Q: The binder covers a patch of helices and loops on an isochorismatase-like domain-containing protein from Xanthomonadaceae.

The target sequence is: MPASTALLIVDMINPLDFEGGKAMRPQAIAAAARIATLKRRLKADGVPAIYVNDNFMQWQVDFSSLVAICQHGDSPGAPLAHRLPPEPDDYFVLKPKHSGFFDTPLALLLDKLGATRLVVTGVAADGCVLTTAADAHMREYAVHVPRDCVASISPARTDRALALMKESMKIDVRTSRYAGA

The starting minibinder, 93 residues long, is: MSEYEKLKEFAKNFKEPIKNGTLSEEEVDEILERIRLYLDEEDEEILEQALRFVEEYRAEVKSYPEKNDWIDILIVILQADAEDLERRIKKLQ

Folding the sequences together gives this model.
Amino acid sequence: MPASTALLIVDMINPLDFEGGKAMRPQAIAAAARIATLKRRLKADGVPAIYVNDNFMQWQVDFSSLVAICQHGDSPGAPLAHRLPPEPDDYFVLKPKHSGFFDTPLALLLDKLGATRLVVTGVAADGCVLTTAADAHMREYAVHVPRDCVASISPARTDRALALMKESMKIDVRTSRYAGA
Amino acid sequence: MSEYEKLKEFAKNFKEPIKNGTLSEEEVDEILERIRLYLDEEDEEILEQALRFVEEYRAEVKSYPEKNDWIDILIVILQADAEDLERRIKKLQ
């Protein structure tokens, strides 16, 4: 059967106000630009985009409120929310922990969408992206983590996370050029 | 023509909007897509040509006094790409 792809955008609606957020910011802005281009291309081909986003311990807010907080604040992460504004036909999953699958409806949503291949993007490459990609791999999705669409607190941490995913899990880590429907 | 020279020829298309502080989002996207072709490159000589271009281009873009948001974003991304290319080259050595 042909693979059906979904795009996961991990933690890109993000204030970046934690320790290390300043160091992550340049790489995250670069990733956001590349994700925005990828999202436009993939959605034009019918690929659904799913924001898989930490609630940042704000259990009483919904995703639209989180977007508004990030876009209108003076937070270091405002450029990410501006580059990757959620659109009316995008999907959203709020997650309480690192993996987008852990205690969330993500797997149910992906099953409803018929997804068998995941393009996983966002921050941090060695945190929520890594754990989500590993969880997806264990669930037997075909996984692609584009190296130009992820960031961490340092480029070295990004490289190590990508190497682990490639070497241990055989995850495709080539750039978003190779991400298709 | 070398990859460095191909990139310099491509960059001429954006000299006026960068110089005048009128660079658009679409123009940034075009520049970034062109450079992205080199981020998967495995040939050290080609990577070194791309790095040389990205470092020189970042310096040129920074040198013009008129800035807008898109030029500021371009400068940030060129720095990130230069660092990525440099690390890739060191791994091949």
């Amino acid at each position: 059967m042909p693979a059906s792809t979904a795009l996961l955008i991990v933690d890109m609606i993000n204030p970046l106000d934690f320790e290390g957020g300043k160091a992550m910011r340049p790489q995250a802005i670069a990733a956001a630009a590349r994700i925005a281009t990828l999202k436009r291309r993939l959605k034009a081909d019918g690929v659904p985009a799913i924001y898989v986003n930490d609630n940042f311990m704000q259990w009483q807010v919904d995703f639209s409120s989180l977007v508004a907080i990030c876009q209108h604040g003076d937070s270091p992460g405002a450029p990410l929310a501006h580059r990757l504004p959620p659109e009316p036909d995008d999907y959203f999953v709020l997650k309480p922990k690192h993996s987008g699958f852990f205690d969330t409806p993500l797997a149910l949503l992906l099953d409803k969408l018929g997804a068998t291949r995941l393009v996983v993007t966002g921050v941090a490459a060695d945190g929520c992206v890594l754990t989500t990609a590993a969880d997806a791999h264990m669930r037997e999705y075909a996984v692609h983590v584009p190296r130009d669409c992820v960031a961490s607190i340092s480029p070295a941490r990004t490289d190590r996370a990508l190497a682990l995913m490639k070497e241990s899990m055989k995850i495709d880590v080539r750039t978003s050029r190779y991400a298709g429907a | 023509m070398s990859e460095y020279e191909k990139l310099k020829e491509f960059a001429k298309n954006f000299k006026e909007p960068i110089k005048n502080g009128t660079l658009s989002e679409e123009e940034v996207d075009e520049i970034l897509e062109r450079i992205r072709l080199y981020l998967d490159e495995e040939d050290e000589e080609i990577l070194e040509q791309a790095l040389r271009f990205v470092e020189e281009y970042r310096a040129e873009v920074k040198s013009y006094p008129e800035k807008n948001d898109w030029i500021d974003i371009l400068i940030v991304i060129l720095q990130a790409d230069a660092e990525d290319l440099e690390r890739r080259i060191k791994k091949l050595q």

How are its variants judged?

A: Each round is compared with the parent sequence, the best design so far. All structures and binding outcomes are computed predictions, not measurements.

Q: Is Leu37→His deleterious to binding?

A: Yes, it is predicted to be. Leu37, on the binder's helix 2, rests against target Arg177. Histidine may suit that contact less well, but the variant has no reliable modelled placement.

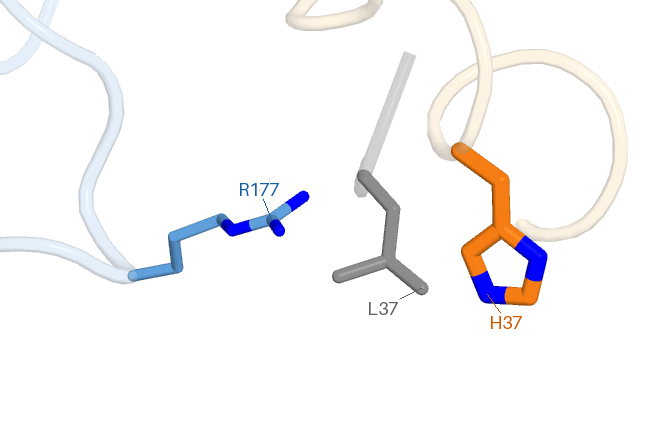
Leu37→His beside target Arg177, with the old side chain gray, the new one orange and target residues blue. Each close-up shows one of several predicted models, with close polar atoms joined by dashes; the discussion ignores those that don't recur across predictions.

Q: If the parent sequence acquires Glu33→Arg, which way does binding move?

A: Downward, the prediction says. Glu33 on helix 2 only grazes target Thr37. Positive charge may be unwelcome on this arginine-rich surface, though the new contacts are uncertain.

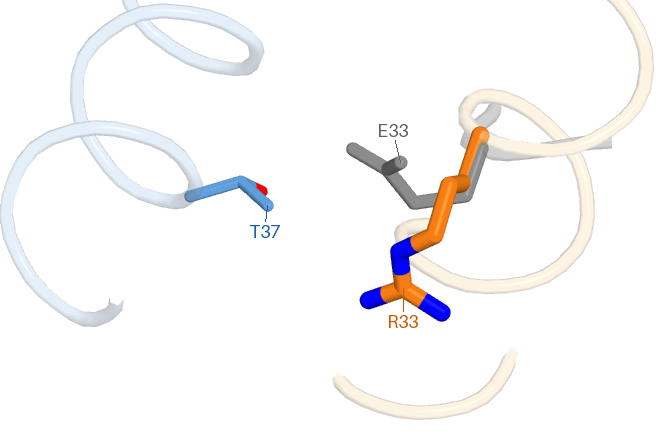
Glu33→Arg, overlaid on the parent's pose, near target Thr37.

Q: Does Leu39→Ala with Arg88→Met weaken or strengthen the association?

A: It weakens the predicted association. Leu39 on helix 2 brushes target Arg34, Arg147, Asp148 and Thr175, while Arg88 on helix 4 sits near the like-charged Arg147. The variant cannot be placed confidently, and neither mutation can be blamed alone.

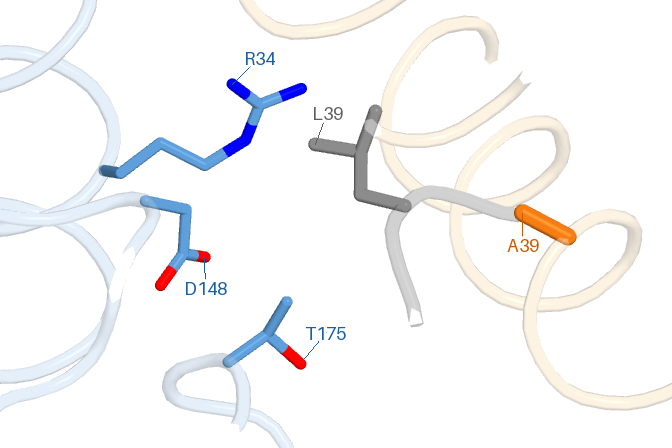
Leu39→Ala, overlaid on the parent's pose, with target Arg34, Asp148 and Thr175.

Q: Is Arg36→Gly with Val76→Ala a downgrade?

A: Yes, a predicted downgrade. Arg36 on helix 2 lies against target Arg34 and Arg177, and Val76 on helix 4 against target Pro26 and Ile29. Trimming both plausibly removes useful packing, although no dependable arrangement emerges.

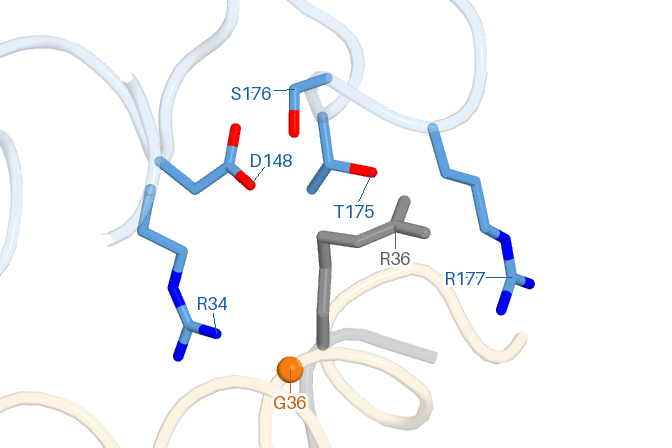
Arg36→Gly with target Arg34, Asp148, Thr175, Ser176 and Arg177.

Q: Does Glu33→Leu with Lys91→Gly harm binding?

A: Yes, harm is expected. Binder Glu33 and Lys91 only skim target Thr37 and Asp159, respectively. With the variant's position unresolved, these contacts do not explain the result.

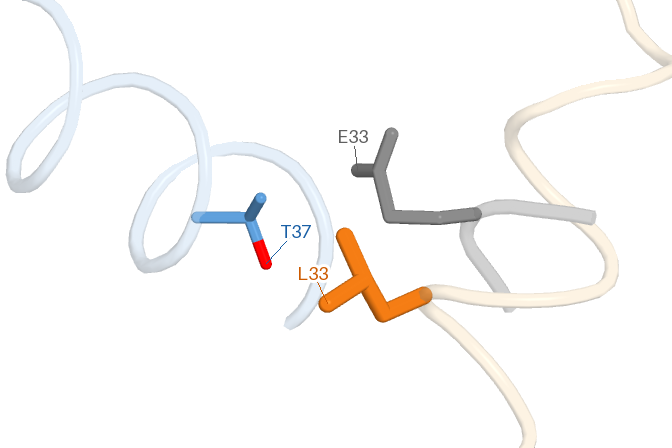
Glu33→Leu beside target Thr37.

Q: Where would Asp40→Gln take binding?

A: Downward, by prediction. Asp40 on helix 2 nestles against target Arg174 and Thr175, hydrogen bonding with the latter, including its backbone. A longer, neutral amide may not reproduce that fit, though its placement is unclear.

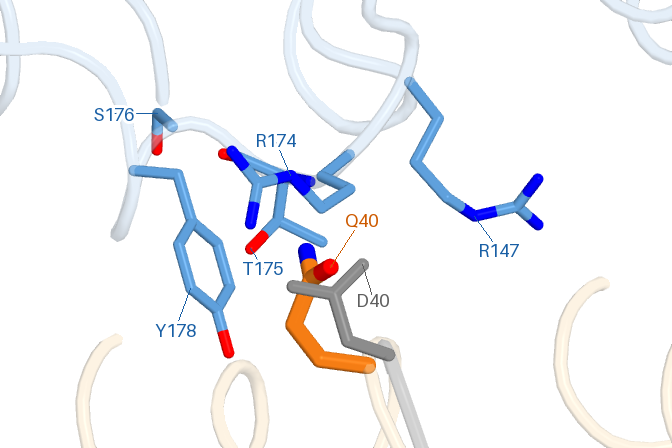
Asp40→Gln, overlaid on the parent's pose, with target Arg147, Arg174, Thr175, Ser176 and Tyr178.

Q: Does Leu32→Gly strengthen or weaken the association?

A: It weakens the modelled association, leaving no trustworthy bound structure. Leu32 on helix 2 has a backbone hydrogen bond with target Arg34. Flexible glycine may loosen the helix that positions it.

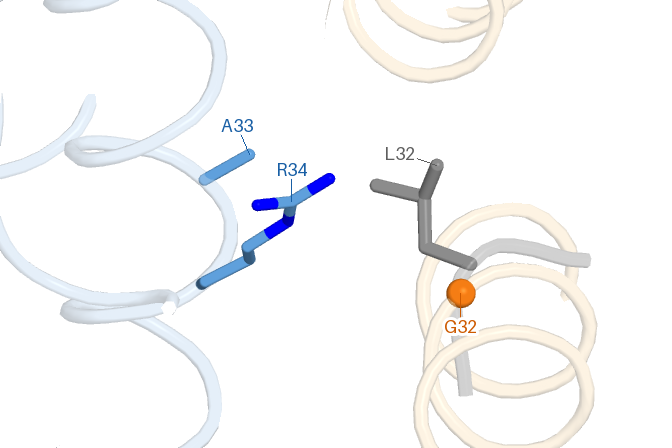
Leu32→Gly beside target Ala33 and Arg34.

Q: Should Arg87→Tyr count as a downgrade?

A: Yes, a computed downgrade. Arg87 on helix 4 touches target Pro155 and forms a salt bridge with target Asp159, despite nearby target Arg147. Tyrosine cannot keep that bridge, which may matter, but where its ring sits is uncertain.

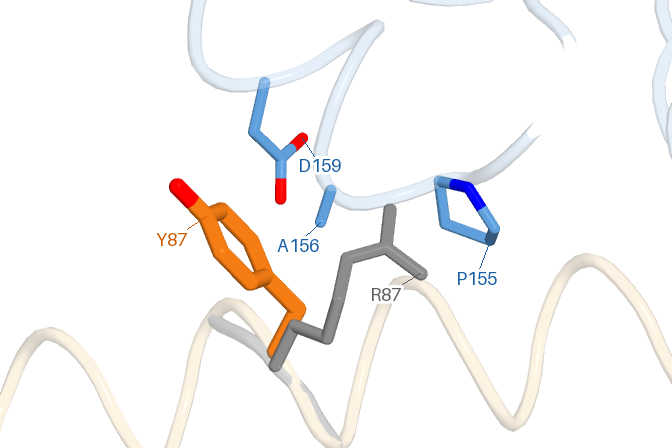
Arg87→Tyr, overlaid on the parent's pose, with target Pro155, Ala156 and Asp159.

Q: Is Leu32→Tyr deleterious?

A: Yes, predicted binding falls. The ring may be too bulky beside the backbone hydrogen bond with target Arg34, although no reliable complex confirms this.

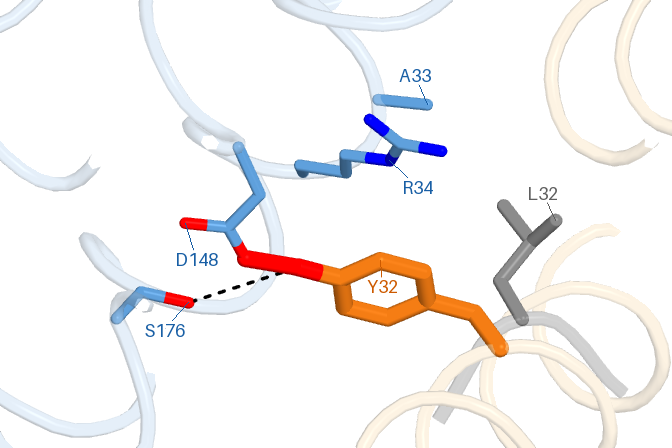
Leu32→Tyr with target Ala33, Arg34, Asp148 and Ser176.

Q: Suppose the parent sequence acquires Asp84→Arg and Lys91→Glu. Which way does binding go?

A: It is expected to drop, so the starting design remains the parent sequence. On helix 4, Asp84 forms a salt bridge with target Arg147, and both positions lie near target Asp159. Losing the bridge or bringing glutamate near Asp159 could hurt, but the variant's geometry is unsettled and the effects cannot be separated.

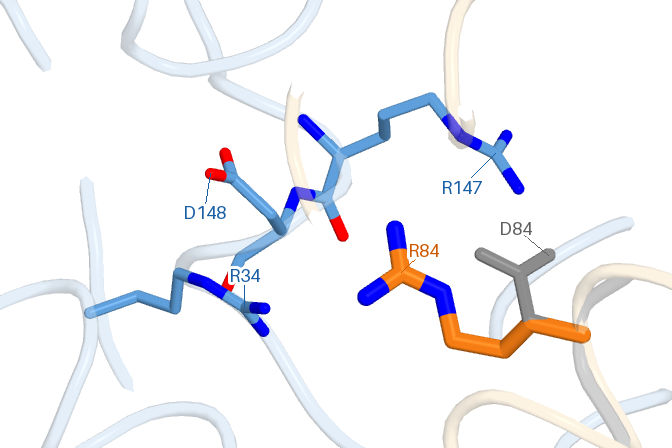
Asp84→Arg, overlaid on the parent's pose, with target Arg34, Arg147 and Asp148.

Q: Does Leu32→Ala weaken or strengthen the association?

A: It greatly strengthens the predicted association and is carried forward. Ala32 keeps the backbone hydrogen bond and now also fits against target Arg34. Binder Arg36 gains contact with target Asp148, and binder Leu39 a backbone hydrogen bond with target Arg147, while binder Leu37 leaves target Arg177. Alanine plausibly allows a closer approach than leucine or tyrosine while supporting the helix better than glycine.

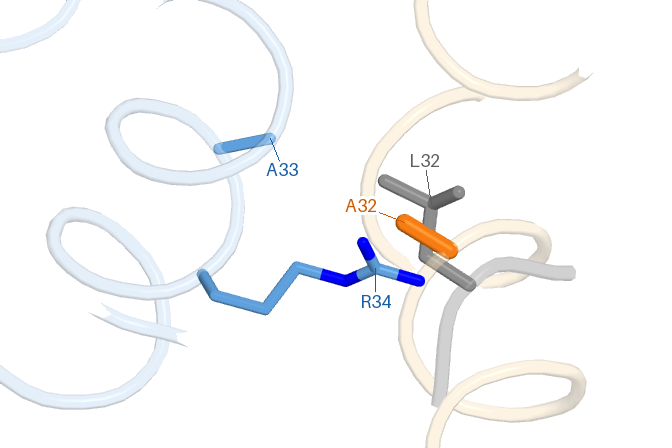
Leu32→Ala beside target Ala33 and Arg34.

Q: Is Ile73→Glu a downgrade from this new parent sequence?

A: No, it is a large predicted upgrade, and is kept. Ile73 on helix 4 scarcely reaches target Ile29. Glu73 lies against target Ile29 and Arg83, forming a salt bridge with the arginine. Its carbon chain apparently supplies packing while its tip supplies complementary charge.

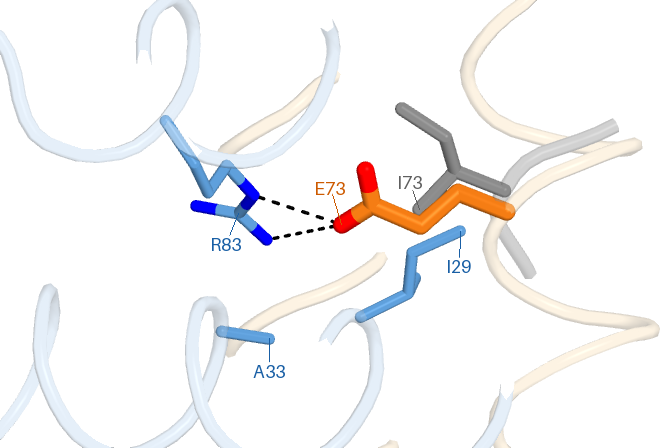
Ile73→Glu with target Ile29, Ala33 and Arg83.

Q: Is Glu73→Asp deleterious to binding?

A: Yes, according to the prediction, so glutamate stays. Aspartate still touches target Ile29 but loses the packing and salt bridge with target Arg83. Being one carbon shorter with the same charge, it suggests that reach matters.

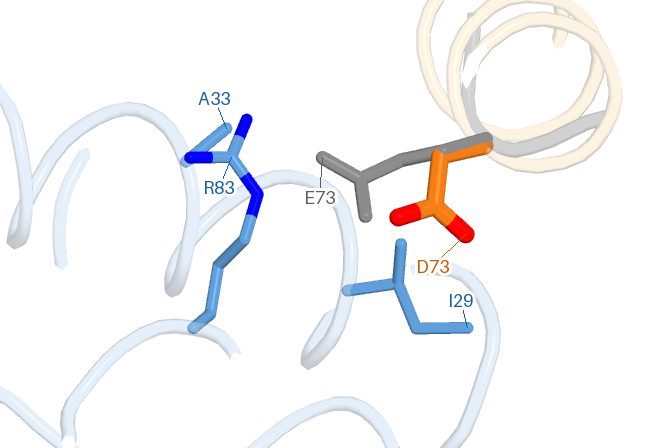
Glu73→Asp with target Ile29, Ala33 and Arg83.

Q: With Glu25→Thr and Arg88→Glu, which direction would binding move?

A: Sharply downward in the model, and neither is kept. Binder Glu88 turns repulsion from target Arg147 into a salt bridge, but Thr25 on helix 2 gives up the bridge and most contact with target Arg83. Binder Ala32 also loses its hold on target Arg34, and binder Glu33 on target Thr37. These losses seem to outweigh the gains, including a bridge from binder Asp84 to target Arg34, but this round isolates neither mutation.

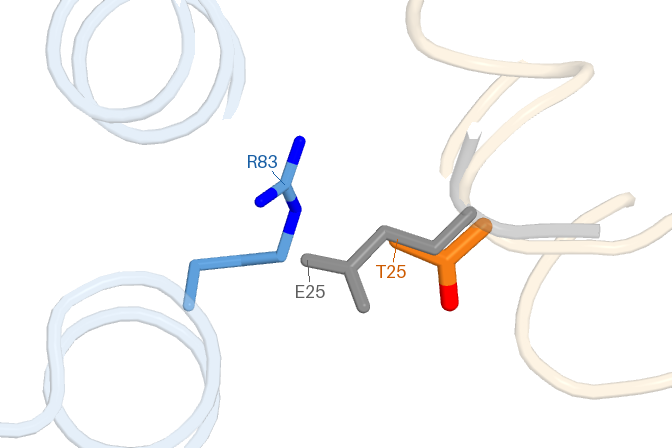
Glu25→Thr beside target Arg83.

Q: Does Asp84→Arg with Arg87→Asn weaken or strengthen the association?

A: It strengthens the predicted association, and both are kept. Binder Arg84 trades the salt bridge with target Arg147 for one with target Asp159, touches target Gln27 and Pro155, and hydrogen bonds to Arg147's backbone despite their like charges. Binder Asn87 contacts target Pro155 and Ala156, replaces its Asp159 bridge with a hydrogen bond, and no longer repels Arg147. Elsewhere, binder Arg36 gains a hydrogen bond to target Ser176, and binder Lys91 loses a bridge to Asp159.

Asn87 may leave room for Arg84 to pair with Asp159. Asp84→Arg fares worse alongside Lys91→Glu in the starting design, so its value probably depends on context.

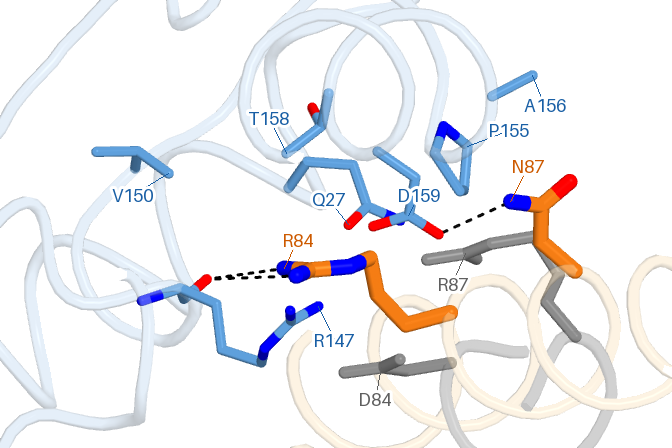
Asp84→Arg and Arg87→Asn with target residues including Gln27, Arg147, Pro155, Ala156 and Asp159.

Q: Which design is best overall?

A: The one carrying Leu32→Ala, Ile73→Glu, Asp84→Arg and Arg87→Asn. It is predicted to bind far better than the start, with a confidently modelled interface.

Its sequence is: MSEYEKLKEFAKNFKEPIKNGTLSEEEVDEIAERIRLYLDEEDEEILEQALRFVEEYRAEVKSYPEKNDWIDELIVILQADAERLENRIKKLQ

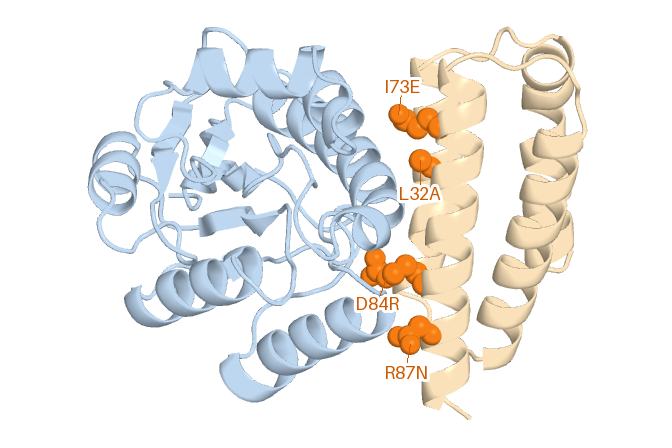
The whole final complex, with the target pale blue, the binder pale orange and side chains that differ from the start as orange spheres.

Q: What does this target want from a binder?

A: The predictions favor acidic side chains facing its arginines: binder Glu25, Asp29 and Glu73 around target Arg83, binder Asp81 at target Arg34, and binder Asp40 at target Arg147 and Thr175. On helix 2, they favor small, helix-supporting alanine at position 32, with Arg36, Leu37 and Leu39 covering the target's loops. On helix 4, Val76 and Ile77 supply nonpolar packing, while Arg84 and Asn87 together engage target Asp159.

They disfavor glycine or bulky residues at binder position 32, a shorter acid at 73, arginine at 33, histidine at 37, glutamine at 40 and tyrosine at 87. They also caution against gaining a salt bridge at the cost of established contacts with target Arg34 and Arg83.